# Minibinder variants against a DUF5652 domain-containing protein

The target was a DUF5652 domain-containing protein from Actinomycetes.

Target sequence: MARTTWNDLSSRTRRLIIIGGALDGALKAAALVDLARRPAAEVRGSKVSWAVAITLINSLGAIPIAYFGYGRRPRR

Starting binder: PPPTPAERLAFAKYDALIIGLLILATGEIEKGIAMLEDLLENEAGLMPPKEIALTKETVATFKKMVAYIKKEVDELTEAVKNN

A model of the two together, with the target as the first chain:
């Protein structure tokens, strides 16, 4: 692992890293709220499988986006 | 037919899993908020005024998101307790 200390980073870079982590959490939470409120019949696959994938696969938002775009049954 | 006691228990565990995962995701956001507030407190003198203002607005936005998510978690928790 390359050694880069937190203090070697500019203040702007540290803010961007922090905001990115918070956005990752926000996307996970938004997908989980939608998943929790949606009936199982409106979810492609298993609600448990989506919940685990959304939270355990650190994909920088890709799994939550896939849930919103694919994991829900189309409305129209 | 009405769900069996075993089926009701399985549904309750499933909802508790989702609630637990929501709490963990909320914690990620709250950690980010705390770190941004620490930067504002300790490093504002190294930041242009425009970036200070943007950071404060970002914190406010994340706090609103956390409040919304916590409200949803509370509602889900009460629904589980009532079933």

All structures and binding effects here came from computation, not measurement.

## E43H

In the starting binder, the first reference, Glu43 on helix 1 formed a salt bridge with target Arg14. Per the prediction, E43H appeared to compromise binding, and it was dropped. The mutant could not be placed reliably on the target. A mostly uncharged histidine probably could not replace the ion pair.

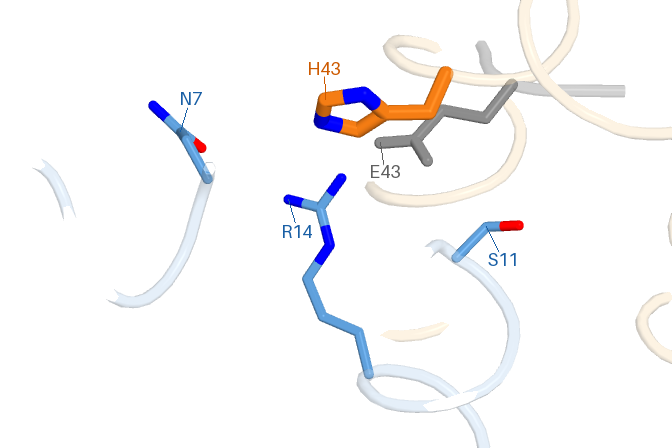
E43H near target Asn7, Ser11 and Arg14, with the old side chain gray, the new one orange and target residues blue. Throughout, dashed lines are the polar contacts of just the one model drawn; only those that persist from model to model count as bonds in the text.

## E51K

Binder Glu51, on helix 2, paired with target Arg15. Under E51K, predicted affinity moved sharply downward, so glutamate stayed. No dependable binding geometry emerged, but the reversal likely replaced attraction to the arginine with repulsion.

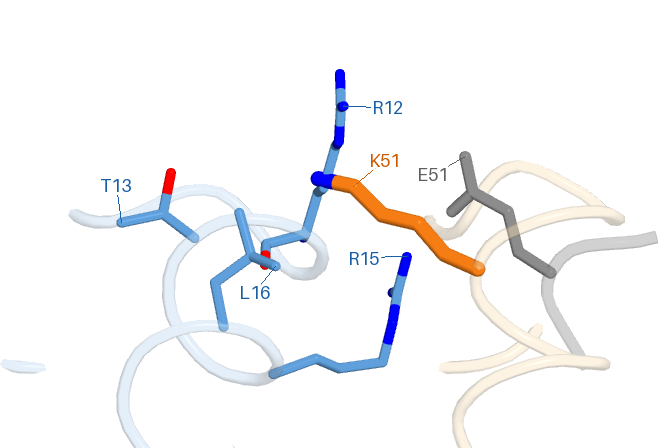
E51K overlaid on the reference pose, with target Arg12, Thr13, Arg15 and Leu16.

## N83Q

Asn83, the binder's last residue, had no lasting contact with the target. N83Q was binding-neutral in the model and was not kept. Glutamine stayed out of the interface too.

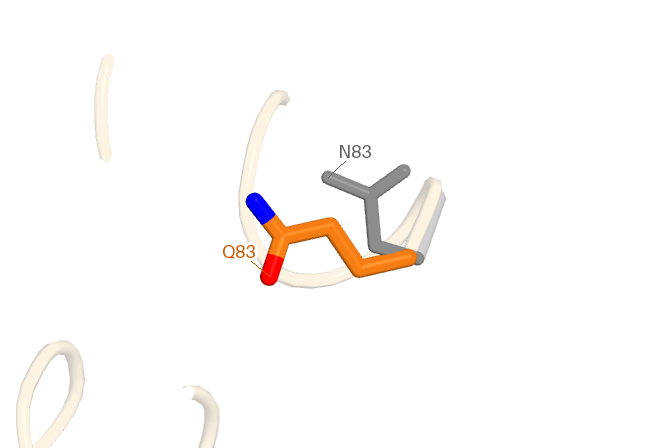
N83Q, with no target residue near enough to draw.

## L21F

Binder Leu21, on helix 1, rested against target Leu32, Ala51 and Thr55. For L21F, the model expected binding to rise, and this mutant became the reference. Phenylalanine kept those partners and also reached target Val52, suggesting that the ring covered more of this largely nonpolar patch.

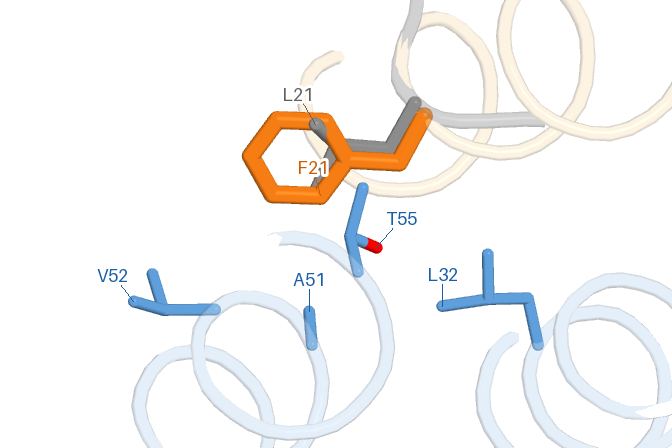
L21F beside target Leu32, Ala51, Val52 and Thr55.

## M47I

Met47, in the loop between the binder's helices, lay against target Arg15. Our model estimated that M47I did not appreciably change binding, so methionine remained. Isoleucine met the same arginine, and binder Tyr68 picked up target Val33. Either side chain could apparently cover the arginine's hydrocarbon stem.

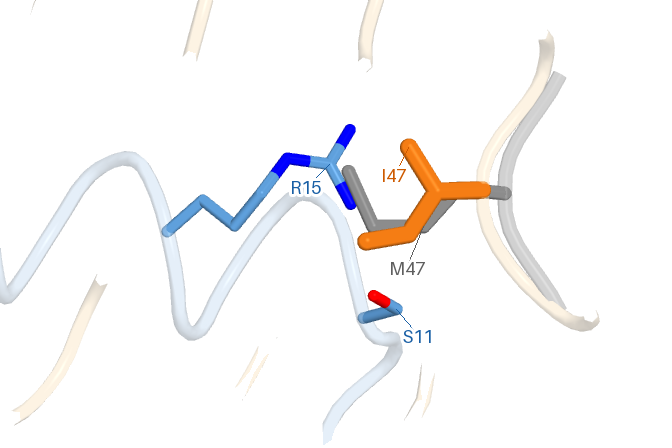
M47I with target Ser11 and Arg15.

## D15N

Binder Asp15, on helix 1, made no consistent target contact. Per the prediction, D15N appeared to boost binding, and it joined L21F in the reference. Asn15 had no regular partner either. Elsewhere, binder Phe21 reached target Leu56, binder Glu28 hydrogen-bonded to the backbone of target Gly25, and binder Ile18 lost target Ala36. Removing the charge may have acted indirectly, but the contacts did not settle the cause.

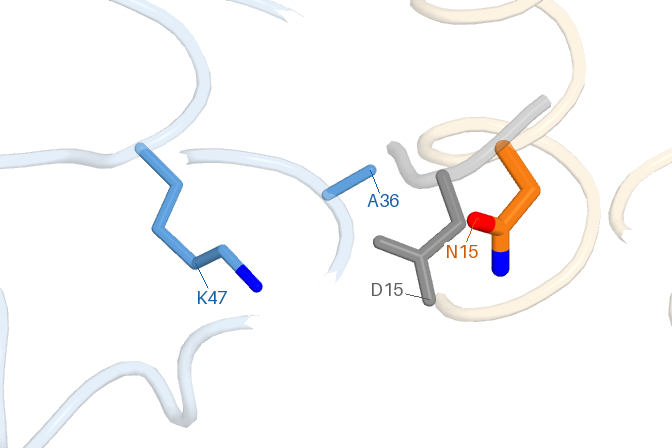
D15N near target Ala36 and Lys47.

## I69F

Binder Ile69, on helix 2, touched target Ala29. Under I69F, computed affinity hardly moved, and the reference stood. The ring extended to target Ala30 and Val33, and binder Ile18 gained target Leu32, Leu35 and Ala36. However, the contact with target Leu56 and the hydrogen bond to Gly25 disappeared, so gains and losses may have cancelled.

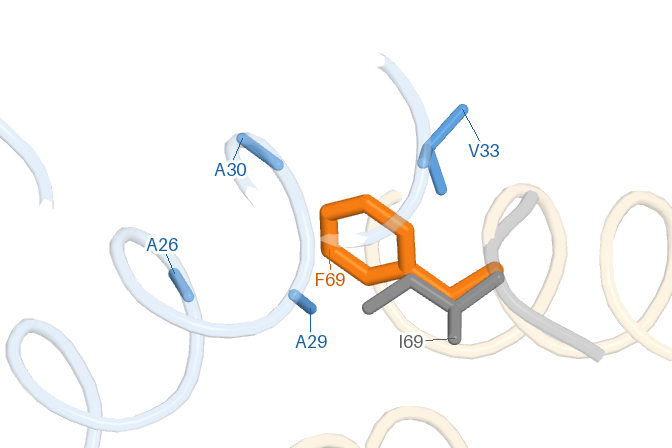
I69F among target Ala26, Ala29, Ala30 and Val33.

## F21T

Binder Phe21 covered target Leu32, Ala51, Val52, Thr55 and Leu56. F21T was a large loss for predicted binding and was discarded. Threonine held only Leu32 and Thr55, although binder Ala25 gained target Gly25. A short, polar side chain probably left too much of the patch uncovered.

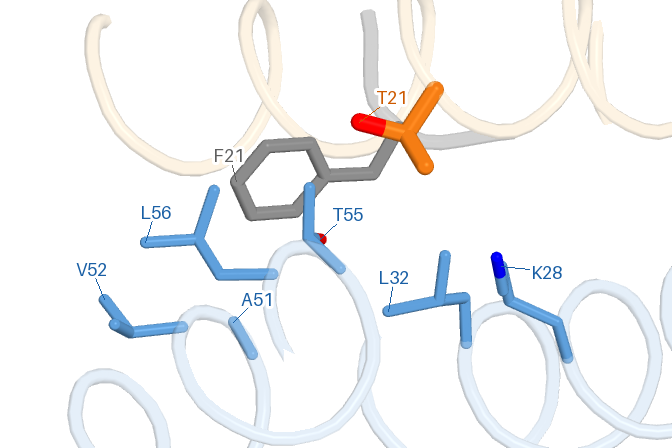
F21T with target Lys28, Leu32, Ala51, Val52, Thr55 and Leu56.

## L22K

Binder Leu22, on helix 1, sat against target Ala29 and Leu32. For L22K, the model expected binding to fall steeply, so leucine stayed. The mutant's placement was uncertain. Burying a charge against nonpolar residues, with nothing to replace its surrounding water, was the likely cost.

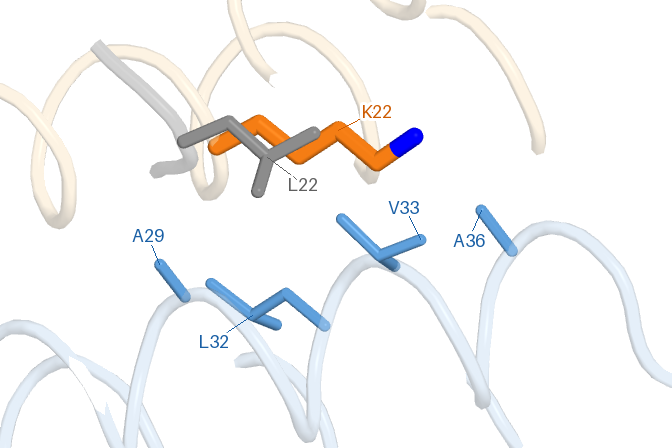
L22K beside target Ala29, Leu32, Val33 and Ala36.

## Y14I

Binder Tyr14, on helix 1, leaned on target Lys47 and Val48 and hydrogen-bonded to the backbone of target Leu35. Our model estimated that Y14I boosted binding, and the swap entered the reference. Isoleucine touched only Lys47, but binder Ile18, a helical turn away, gained target Leu32, Leu35 and Ala36. Removing the bulky ring may have let this neighbour settle in, outweighing the lost hydrogen bond.

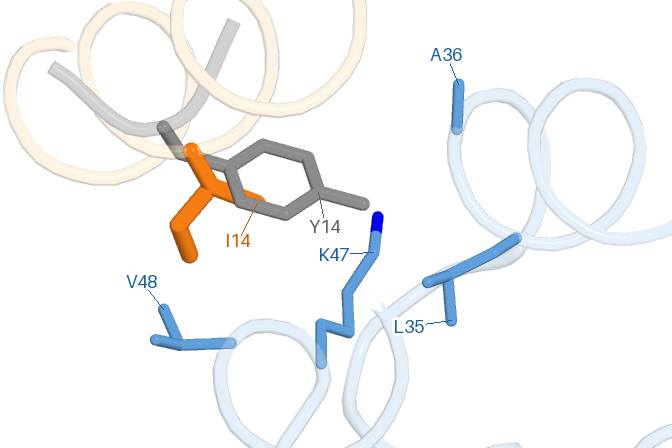
Y14I near target Leu35, Ala36, Lys47 and Val48.

## T55Y

Binder Thr55, on helix 2, contacted target Arg15. Per the prediction, T55Y appeared to compromise binding, and it was set aside. Tyrosine kept that contact, hydrogen-bonded to the arginine and reached target Ile19, while binder Met65 gained target Ala26. These additions did not explain the decline, though the ring may have been awkward to accommodate.

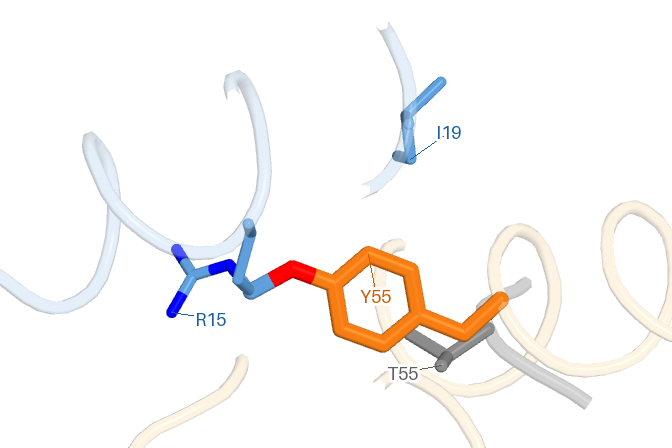
T55Y with target Arg15 and Ile19.

## F21Y

Binder Phe21 still spanned target Leu32, Ala51, Val52, Thr55 and Leu56. Under F21Y, modelled affinity stayed about level, and phenylalanine was retained. Tyrosine covered the same residues, suggesting that its hydroxyl was tolerated but added little. Binder Glu51 also gained a salt bridge to target Arg12.

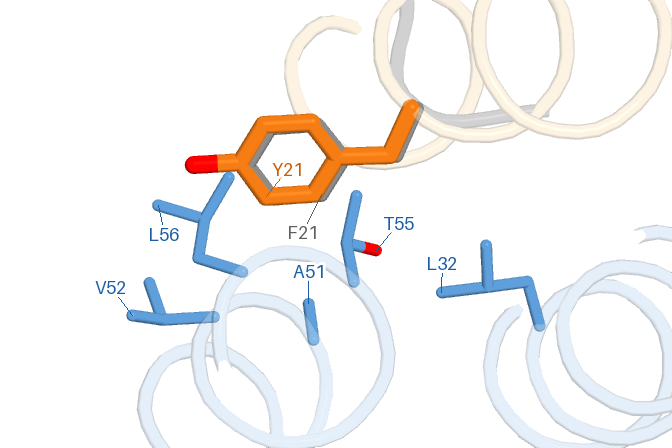
F21Y among target Leu32, Ala51, Val52, Thr55 and Leu56.

## F21L

This swap returned binder Phe21, on that same patch, to the starting leucine. F21L was roughly binding-neutral in the model, leaving the reference unchanged. Leucine lost target Val52 and Leu56, while binder Glu51 again paired with target Arg12. The ring's earlier advantage did not show here, perhaps because Y14I+D15N had changed its surroundings.

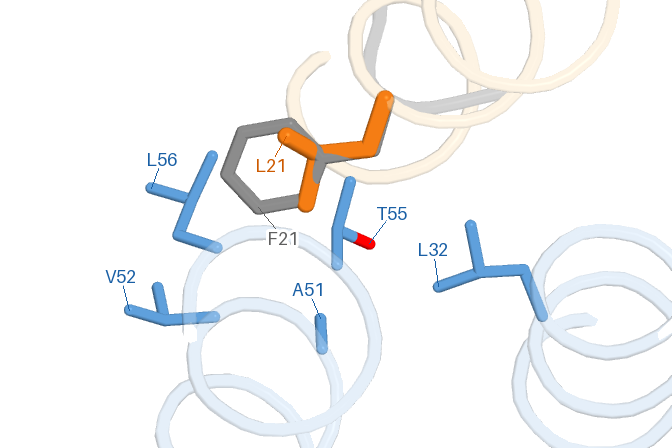
F21L beside target Leu32, Ala51, Val52, Thr55 and Leu56.

## M35L

Binder Met35, on helix 1, touched target Ile18. For M35L, the model expected binding to hold, and the swap was not adopted. Leucine made the same contact, so a nonpolar side chain of similar size seemed sufficient.

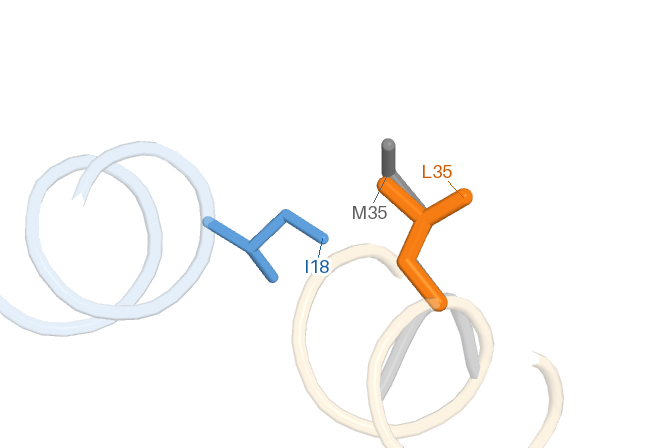
M35L next to target Ile18.

## E51D

Binder Glu51 lay along target Arg15 and formed a salt bridge with it. Our model estimated that E51D left binding about the same, so glutamate remained. Aspartate preserved both interactions. Together with E51K, this suggested that charge mattered more here than length.

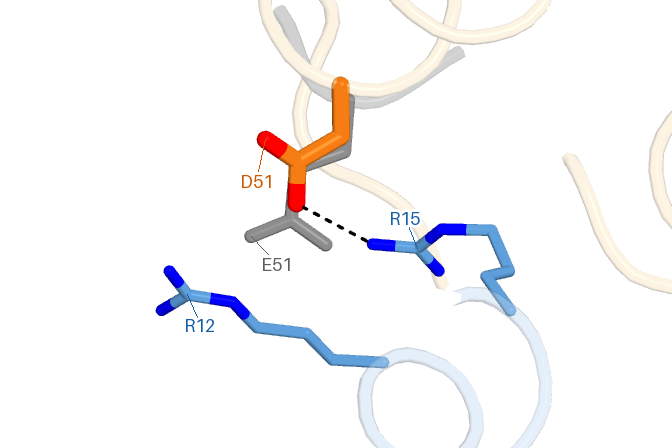
E51D with target Arg12 and Arg15.

## E75R

Binder Glu75, on helix 2, only grazed target Arg37. Per the prediction, E75R appeared to be neutral, and it was not carried forward. The new arginine put a like charge near Arg37, but at the rim of the interface, water probably screened the repulsion.

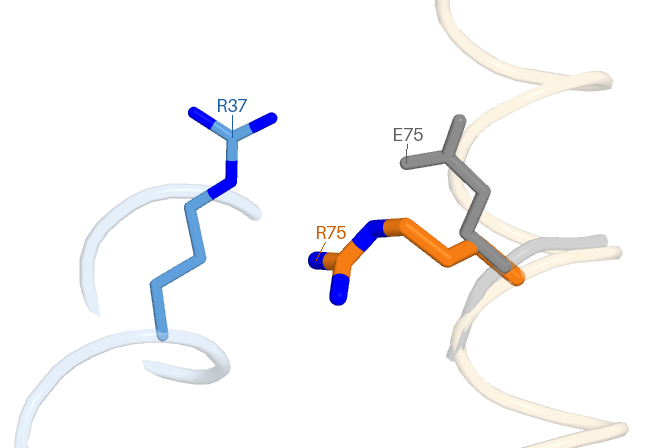
E75R near target Arg37.

## I18A

Binder Ile18, on helix 1, nestled against target Leu32, Leu35 and Ala36. Under I18A, predicted affinity dropped far below the reference, so isoleucine stayed. The model found no trustworthy arrangement for the complex. Alanine's methyl group was probably too small to fill this hydrophobic site.

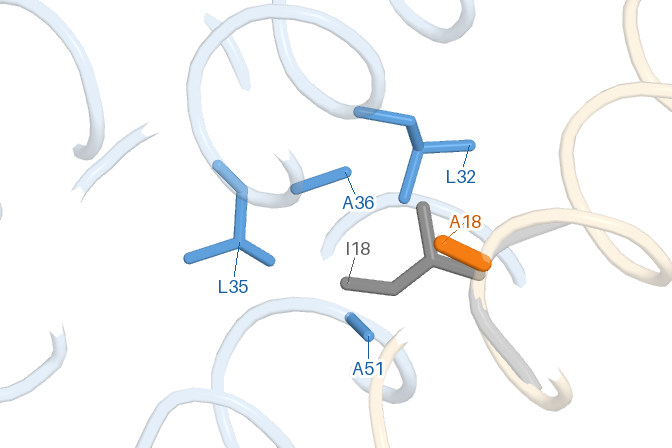
I18A among target Leu32, Leu35, Ala36 and Ala51.

## E72D

Binder Glu72, on helix 2, touched target Val33 and formed a salt bridge with Arg37. E72D was computed to be binding-neutral and was not kept. Aspartate retained both interactions and also packed against Arg37, while binder Asn15 touched target Ala36 and hydrogen-bonded to its backbone. Either acid seemed able to reach the arginine.

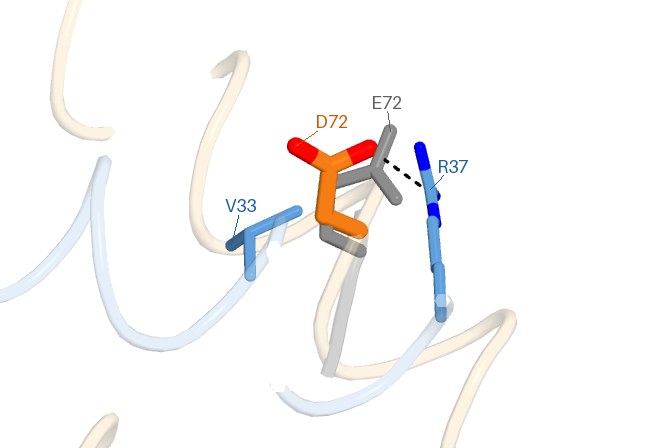
E72D with target Val33 and Arg37.

## L36F

Binder Leu36, on helix 1, fitted against target Arg15, Ile18 and Ile19. For L36F, the model expected binding to fall sharply, and leucine was retained. The bound arrangement was too uncertain to read contacts from. The larger, rigid ring plausibly crowded a site that leucine already filled.

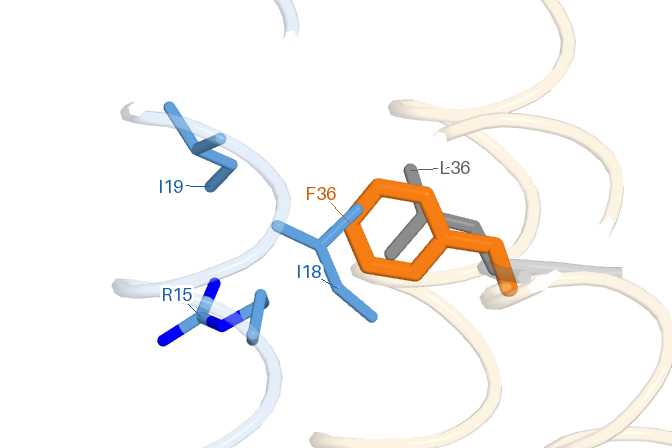
L36F beside target Arg15, Ile18 and Ile19.

## Y14I+D15N+L21F

The best design overall carried Y14I+D15N+L21F. Its predicted binding was far better than that of the starting binder, and its interface was modelled with confidence.

Final binder: PPPTPAERLAFAKINALIIGFLILATGEIEKGIAMLEDLLENEAGLMPPKEIALTKETVATFKKMVAYIKKEVDELTEAVKNN

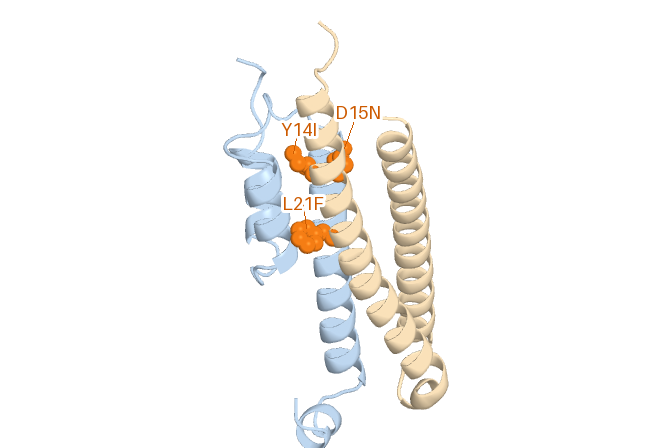
The whole final complex, with the target pale blue, the binder pale orange and the side chains of Y14I+D15N+L21F as orange spheres.

## What this target wanted from a binder

The predictions favored a hydrophobic face on binder helix 1, with Ile18, Phe21 and Leu22 gathered around target Leu32. Position 21 suited a large, mostly nonpolar side chain: phenylalanine, tyrosine and leucine were comparable in the final background. Nearby, isoleucine was preferred to tyrosine at position 14, and asparagine to aspartate at 15. Against target Ile18 and Ile19, binder position 36 favored leucine, while 35 accepted methionine or leucine. Binder Phe62 also covered target Ile19, Ala22 and Leu23, but was never varied.

The predictions also favored acids facing the target's arginines, with binder Glu43 at Arg14 and either acid at position 51 for Arg15. Either acid at binder position 72 paired with target Arg37, though no uncharged residue was tried there.

The binder changes to avoid, by these predictions, were alanine at 18, threonine at 21, lysine at 22 or 51, histidine at 43, and the bulky rings of phenylalanine at 36 and tyrosine at 55. Matching each site's size and charge appeared to count for more than simply adding contacts.